# Substitutions in a minibinder against a DUF2513 domain-containing protein

The target is a DUF2513 domain-containing protein from Alphaproteobacteria, or possibly one domain of it. Its site consists mostly of loops, where a phenylalanine and prolines lie among acidic side chains.

Target sequence: MADPENIARFKDMAGRLLGALYATHPESQFADASLIFGDDEPSGADQNLFDDTVGYLVENGYLTAIPPQDIRLNDRSFDVLQKPNPITPQESIGSSLATWAADTTSEIGRGVAAQAAGAALSLLYSVIKSGS

Starting binder, 71 residues: SEAKLRELERVQKEAWKVSRNAAKEVMALRARIRNGIDVEEARRELEEALARYRRENGEKQAEIARIRRQL

Predicted starting complex, target first:
């Protein structure tokens, strides 16, 4: 069953964010939309989605917030992102997301990234709910 | 109204510029500290940059909140 548009957009943003943070882990990053959009100004809707996505991921235990404005993958998220990508098992999930997040040239790349982000979030949710 | 929506977009753009400029400045200062270049000066500049960001972003977020309440 295909996700509703709002969920697909969230998964796309989350995947891009997770990939960007994986690429520099364990260094924390200033939580700014330029992590995703570079020098391209996001629309108001995209800025709101970025802010909401960061908030959701911190609140639900996917990211560590480091005052005053930094974020980083927590250990559990990093461990999950090191797992093999089920689509391209030669790469980790995190490496696949980081490579895709850097590729700005293809609409097909965006679709693949949304699917990879969905897989990553499903695995992370499963680990967080079952972990202790 | 249409005029309030355009005002909101303008302030959101200003907030984005404040945040992006802070992110670039912080990144450059952290690189200086990591590389051992003028570390004490860079640490002081970093504290100042973060304080400036909090003030400027706080002002923009308060303005955004005010405009949204008027919609």
């Amino acid at each position: 069953m295909a996700d509703p548009e709002n969920i697909a957009r969230f998964k796309d943003m989350a995947g891009r964010l997770l990939g960007a943070l994986y690429a520099t882990h364990p260094e924390s990053q200033f939580a700014d939309a330029s992590l995703i959009f570079g020098d391209d100004e996001p629309s108001g809707a995209d800025q709101n989605l970025f802010d909401d996505t960061v908030g959701y991921l911190v609140e639900n235990g996917y990211l560590t917030a480091i005052p005053p404005q930094d974020i980083r993958l927590n250990d559990r998220s990093f461990d999950v992102l090191q797992k093999p990508n089920p689509i391209t098992p030669q790469e980790s999930i995190g490496s696949s997301l980081a490579t895709w997040a850097a590729d700005t040239t293809s609409e097909i790349g965006r679709g693949v990234a949304a699917q990879a982000a969905g897989a990553a979030l499903s695995l992370l949710y499963s680990v967080i709910k079952s972990g202790s | 109204s249409e005029a309030k929506l355009r005002e909101l977009e303008r302030v959101q753009k200003e907030a984005w510029k404040v945040s992006r400029n802070a992110a670039k400045e912080v990144m450059a200062l952290r690189a200086r500290i990591r590389n051992g270049i003028d570390v004490e000066e860079a640490r002081r500049e970093l504290e100042e940059a973060l304080a400036r960001y909090r003030r400027e972003n706080g002002e923009k977020q308060a303005e955004i909140a005010r405009i949204r309440r008027q919609l």

The binder meets the site with two helices. Its Ala22, Ala23, Val26, Leu50 and Tyr53 gather around target Phe30, while its Lys24, Arg30 and Arg34 form salt bridges with target Asp39, Asp70 and Glu27, respectively. All structures and effects on binding described here are computed, not measured. Each trial alters the binder, starting from the best design so far, and is compared with that design.

## Trial 1: p.Ala22Arg

Binder Ala22, in the first helix, rests against target Phe30. With arginine here, predicted affinity decreases sharply, and the substitution is dropped. The variant has no reliable placement on the target, possibly because a long, charged side chain cannot fit where a methyl group meets the ring.

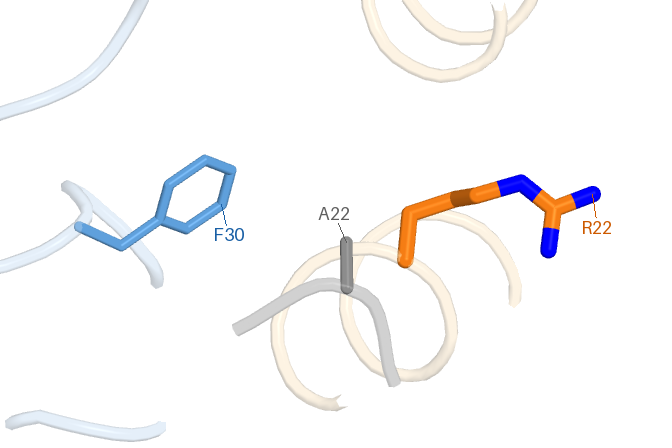
The p.Ala22Arg substitution beside target Phe30, with the old side chain in gray, the new one in orange and the target in blue. In every panel, a dashed line is a polar contact in that particular model; the text goes by what most predictions agree on, which may be fewer bonds.

## Trial 2: p.Arg30Ile

In the first helix, binder Arg30 forms a salt bridge with target Asp70. Isoleucine brings a large decrease in predicted affinity, so arginine stays. The modelled complex is uncertain, but a short hydrocarbon side chain cannot pair with a carboxylate, which probably explains the loss.

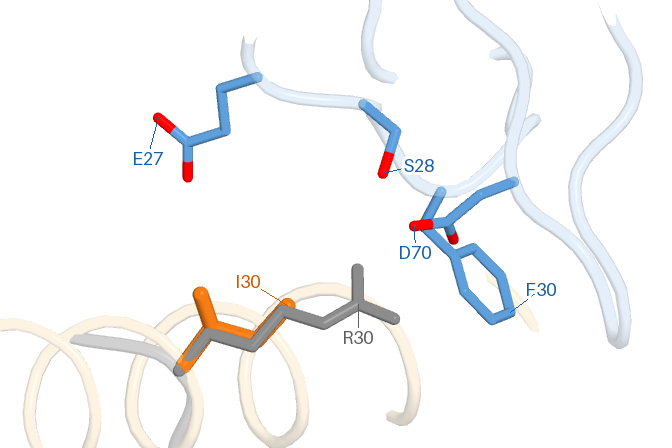
The p.Arg30Ile variant overlaid on the earlier pose, with target Glu27, Phe30 and Asp70.

## Trial 3: p.Lys13Glu + p.Asn21Asp

Both positions lie in the binder's first helix, where Lys13 touches target Glu41 and Asn21 has no consistent partner. Predicted affinity decreases greatly, and neither substitution is kept. No dependable binding mode emerges. Added negative charge may be unwelcome at this acidic site, although the two effects cannot be separated.

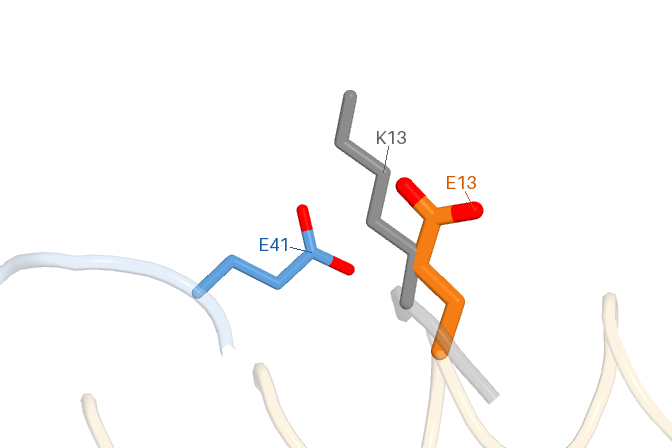
The p.Lys13Glu substitution with target Glu41.

## Trial 4: p.Arg20Trp

Binder Arg20, in the first helix, only grazes target Asp32, Ser34, Gly38 and Asp39. Tryptophan is rejected after a steep decrease in predicted affinity. Its contacts cannot be assigned with confidence. The arginine may supply useful positive charge near the aspartates, and a rigid indole may also crowd them.

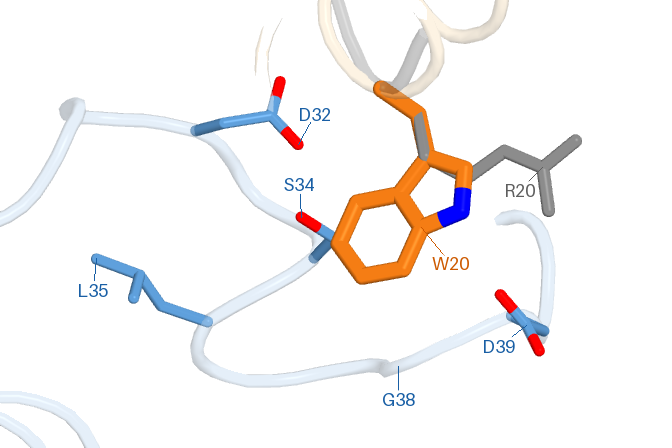
The p.Arg20Trp variant overlaid on the earlier pose, with target Asp32, Ser34 and Asp39.

## Trial 5: p.Arg20Glu

The same binder arginine, loosely touching target Asp32 and Asp39, becomes glutamate. Predicted affinity decreases, and Arg20 remains. The binder's placement is again uncertain. Both replacements remove a positive charge, a plausible shared cause, and glutamate could also repel the aspartates.

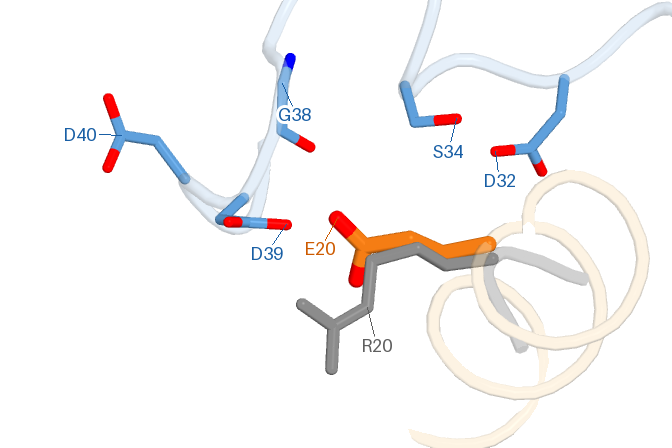
The p.Arg20Glu variant superimposed on the earlier pose, with target Asp32, Asp39 and Asp40.

## Trial 6: p.Ala23Gly

Binder Ala23 sits in the first helix against target Phe30 and Asp32. Glycine decreases predicted affinity and is not retained. The model settles on no trustworthy arrangement. Removing the methyl group probably costs some packing and makes the helix more flexible.

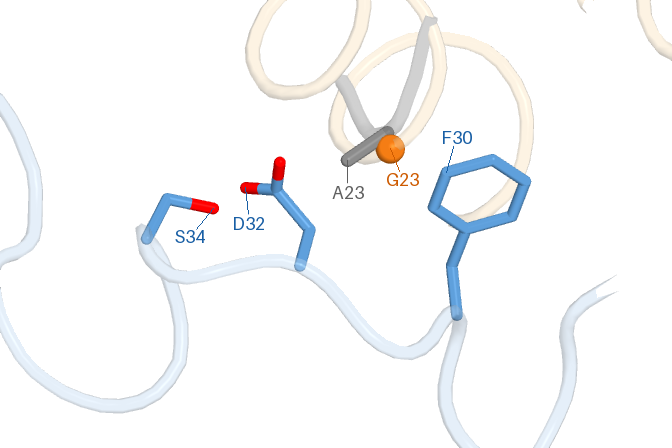
The p.Ala23Gly substitution with target Phe30, Asp32 and Ser34.

## Trial 7: p.Arg20Lys + p.Tyr53Leu

Binder Arg20 brushes the target near Asp32, while Tyr53, in the binder's second helix, lies against target Phe30 and Gln69. A large decrease in predicted affinity rules the pair out. The new contacts are unresolved. Lysine preserves the charge, so the missing aromatic ring is a plausible cause, but either substitution could be responsible.

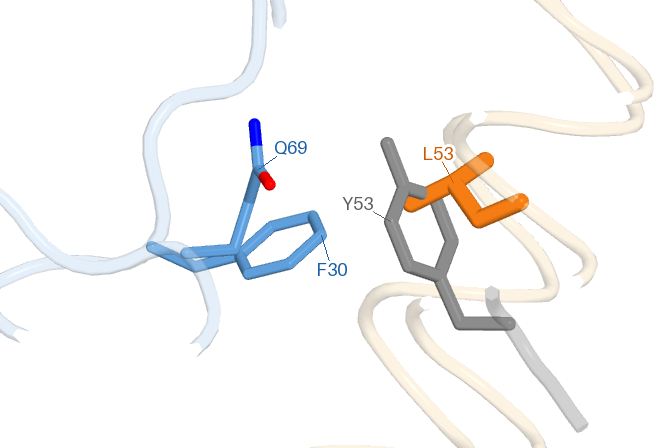
The p.Tyr53Leu substitution with target Phe30 and Gln69.

## Trial 8: p.Ala22Gln + p.Arg30His

Binder Ala22 contacts target Phe30, and binder Arg30 pairs with target Asp70. Predicted affinity decreases sharply, leaving the starting design in place. Although no reliable complex is obtained, the result fits trials 1 and 2: glutamine may crowd the ring, and the shorter, mostly neutral histidine is unlikely to maintain the salt bridge.

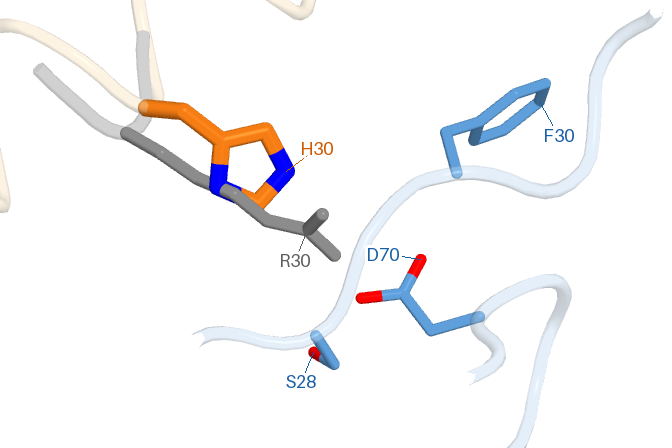
The p.Arg30His substitution overlaid on the earlier pose, with target Ser28, Phe30 and Asp70.

## Trial 9: p.Arg54Glu

Binder Arg54, in the second helix, leans on target Pro68. With glutamate, predicted affinity increases, and this variant becomes the best design so far. Glu54 still touches the proline. Elsewhere, binder Trp16 loses contact with target Asp39 and Asp40, and binder Arg68 loses its hydrogen bond to target Asn48. These changes do not explain the gain.

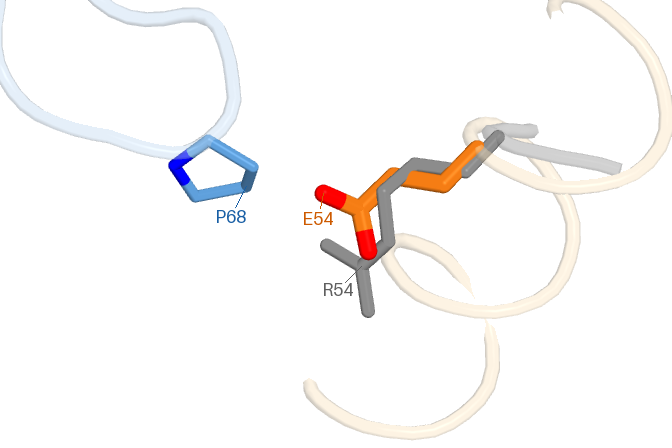
The p.Arg54Glu substitution with target Pro68.

## Trial 10: p.Trp16Phe

In the first helix, binder Trp16 now rests on target Glu41 and Pro42. The substitution decreases predicted affinity and is set aside. Phenylalanine touches the same residues, but a salt bridge between binder Lys13 and target Glu41 disappears. The smaller ring may support this arrangement against the loop less well.

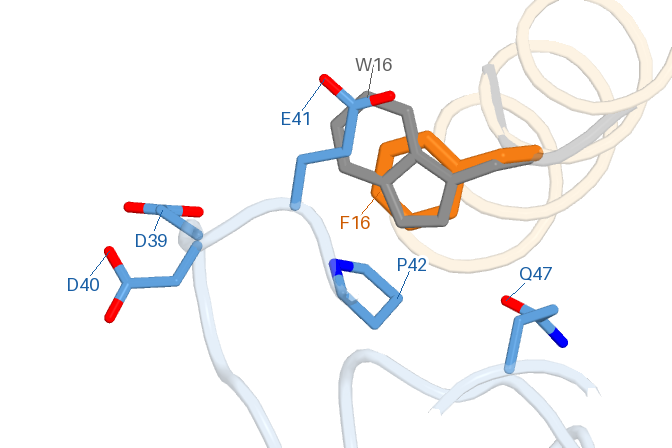
The p.Trp16Phe substitution with target Glu41, Pro42 and Gln47.

## Trial 11: p.Lys13Glu + p.Arg34Gln

Binder Lys13 and Arg34, far apart along the first helix, form salt bridges with target Glu41 and Glu27, respectively. Predicted affinity decreases, so the pair is discarded. Glu13 sits against the like charge of target Glu41, and Gln34 scarcely reaches target Glu27. Repulsion and the lost ion pairs probably contribute, in unknown shares.

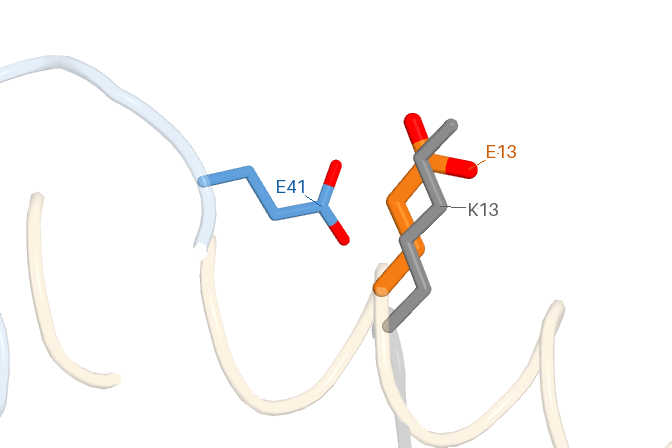
The p.Lys13Glu substitution with target Glu41.

## Trial 12: p.Leu50Val

From the second helix, binder Leu50 spans target Phe30 and Pro68. Valine gives a decrease in predicted affinity, and leucine is retained. Val50 keeps the proline contact but loses the phenylalanine, suggesting that it is too short to reach both.

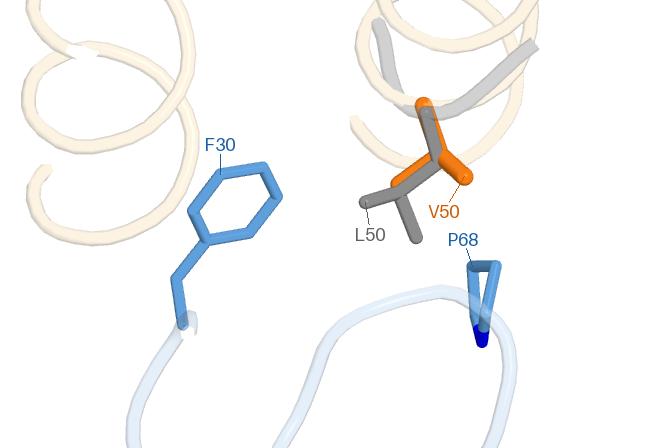
The p.Leu50Val substitution with target Phe30 and Pro68.

## Trial 13: p.Lys13Glu + p.Trp16Phe

Binder Lys13 pairs with target Glu41, and binder Trp16 lies against target Glu41 and Pro42. Predicted affinity increases greatly, and both substitutions are carried forward alongside Glu54. Glu13 has no persistent target contact, while Phe16 now meets Gln47 in a target helix.

The phenylalanine is unfavorable alone, and the glutamate appears in two unfavorable pairs, so their effects seem to depend on each other. Giving up both the lysine and the large indole may release this end of the binder from the acidic loop, letting the smaller ring settle elsewhere.

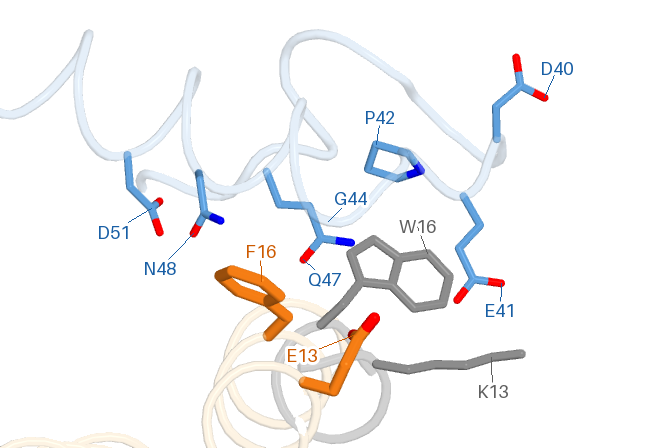
The p.Lys13Glu + p.Trp16Phe substitutions with target Glu41, Pro42, Gln47 and Asn48.

## Trial 14: p.Leu50Ile + p.Tyr53Leu

Binder Leu50 touches target Phe30 and Pro68. Binder Tyr53 contacts target Phe30 and Gln69, hydrogen bonding to the latter. The result is a steep decrease in predicted affinity, and neither substitution is adopted. The complex cannot be modelled reliably. Leucine lacks tyrosine's ring and hydroxyl, and isoleucine branches closer to the backbone, so either may disturb the packing.

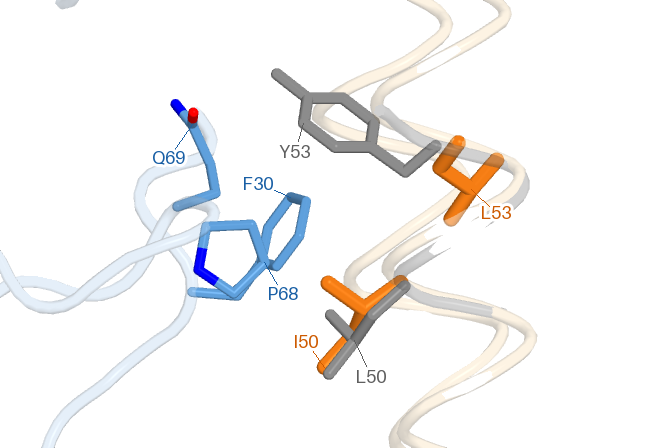
The p.Leu50Ile + p.Tyr53Leu variant superimposed on the earlier pose, with target Phe30, Pro68 and Gln69.

## Trial 15: p.Ser19Lys

Binder Ser19, in the first helix, hydrogen bonds to target Asp32. Lysine increases predicted affinity and joins the best design so far. It lies along target Phe30 and Asp32 and forms a salt bridge with target Asp51, while a backbone hydrogen bond between binder Arg20 and target Asp32 is lost. The gain likely comes from lysine's length, which lets its hydrocarbon stem cover the ring while its charged tip reaches a further carboxylate.

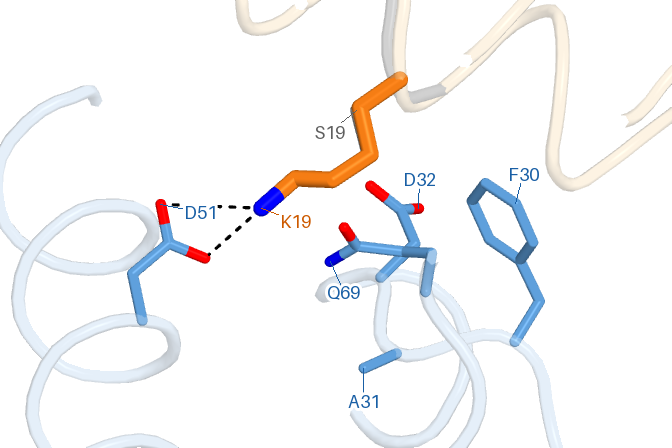
The p.Ser19Lys substitution with target Phe30, Asp32 and Asp51.

## Trial 16: p.Arg34Pro + p.Tyr53Phe

Binder Arg34 pairs with target Glu27, while binder Tyr53 touches target Phe30 and Pro68 and hydrogen bonds to target Gln69. Predicted affinity decreases sharply, and both original residues stay. No convincing placement is found. Proline removes a charge and may distort the helix, and phenylalanine lacks the hydroxyl, but their separate costs are unknown.

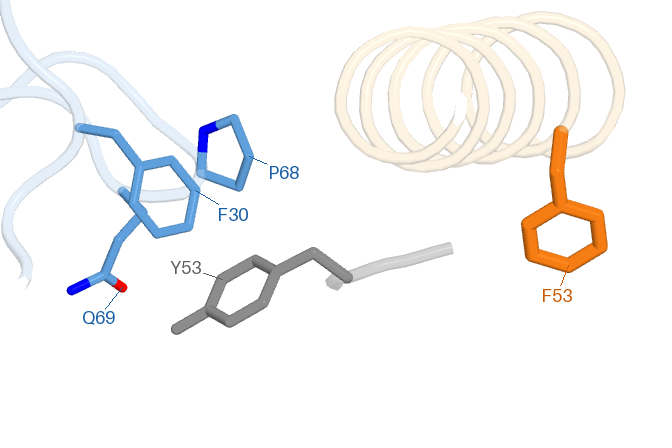
The p.Tyr53Phe substitution overlaid on the earlier pose, with target Phe30, Pro68 and Gln69.

## The best design and what the predictions favor

The best design overall is that of trial 15, carrying p.Lys13Glu + p.Trp16Phe + p.Ser19Lys + p.Arg54Glu. Its predicted affinity is far higher than that of the starting design, and its interface is modelled with confidence.

Final sequence: SEAKLRELERVQEEAFKVKRNAAKEVMALRARIRNGIDVEEARRELEEALARYERENGEKQAEIARIRRQL

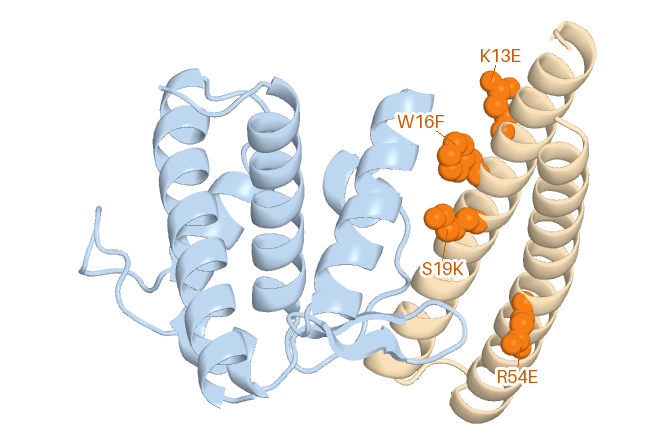
The whole final complex, with the target in pale blue, the binder in pale orange and the side chains that differ from the start as orange spheres.

The predictions favor a close-fitting hydrophobic pocket around target Phe30. In the binder, this means small alanines at 22 and 23, a leucine at 50 that also reaches target Pro68, and a tyrosine at 53 that hydrogen bonds to target Gln69. Binder Val26 also lines the pocket but is untested.

Around this core, they favor long, positive side chains: binder Lys19, Arg20, Arg30 and Arg34 pair with target Asp51, Asp32, Asp70 and Glu27, respectively. Positive charge is not preferred everywhere, however. Glutamate is favored over arginine at binder position 54, and binder Glu13 and Phe16 are favored as a pair, with the ring against target Gln47.

The changes to avoid in the binder are bulk at 22, glycine at 23, a shorter side chain at 50 and loss of the positive charge at 20 or 30. Replacing binder Arg34 or Tyr53 also appears unfavorable, although that evidence comes only from combined substitutions.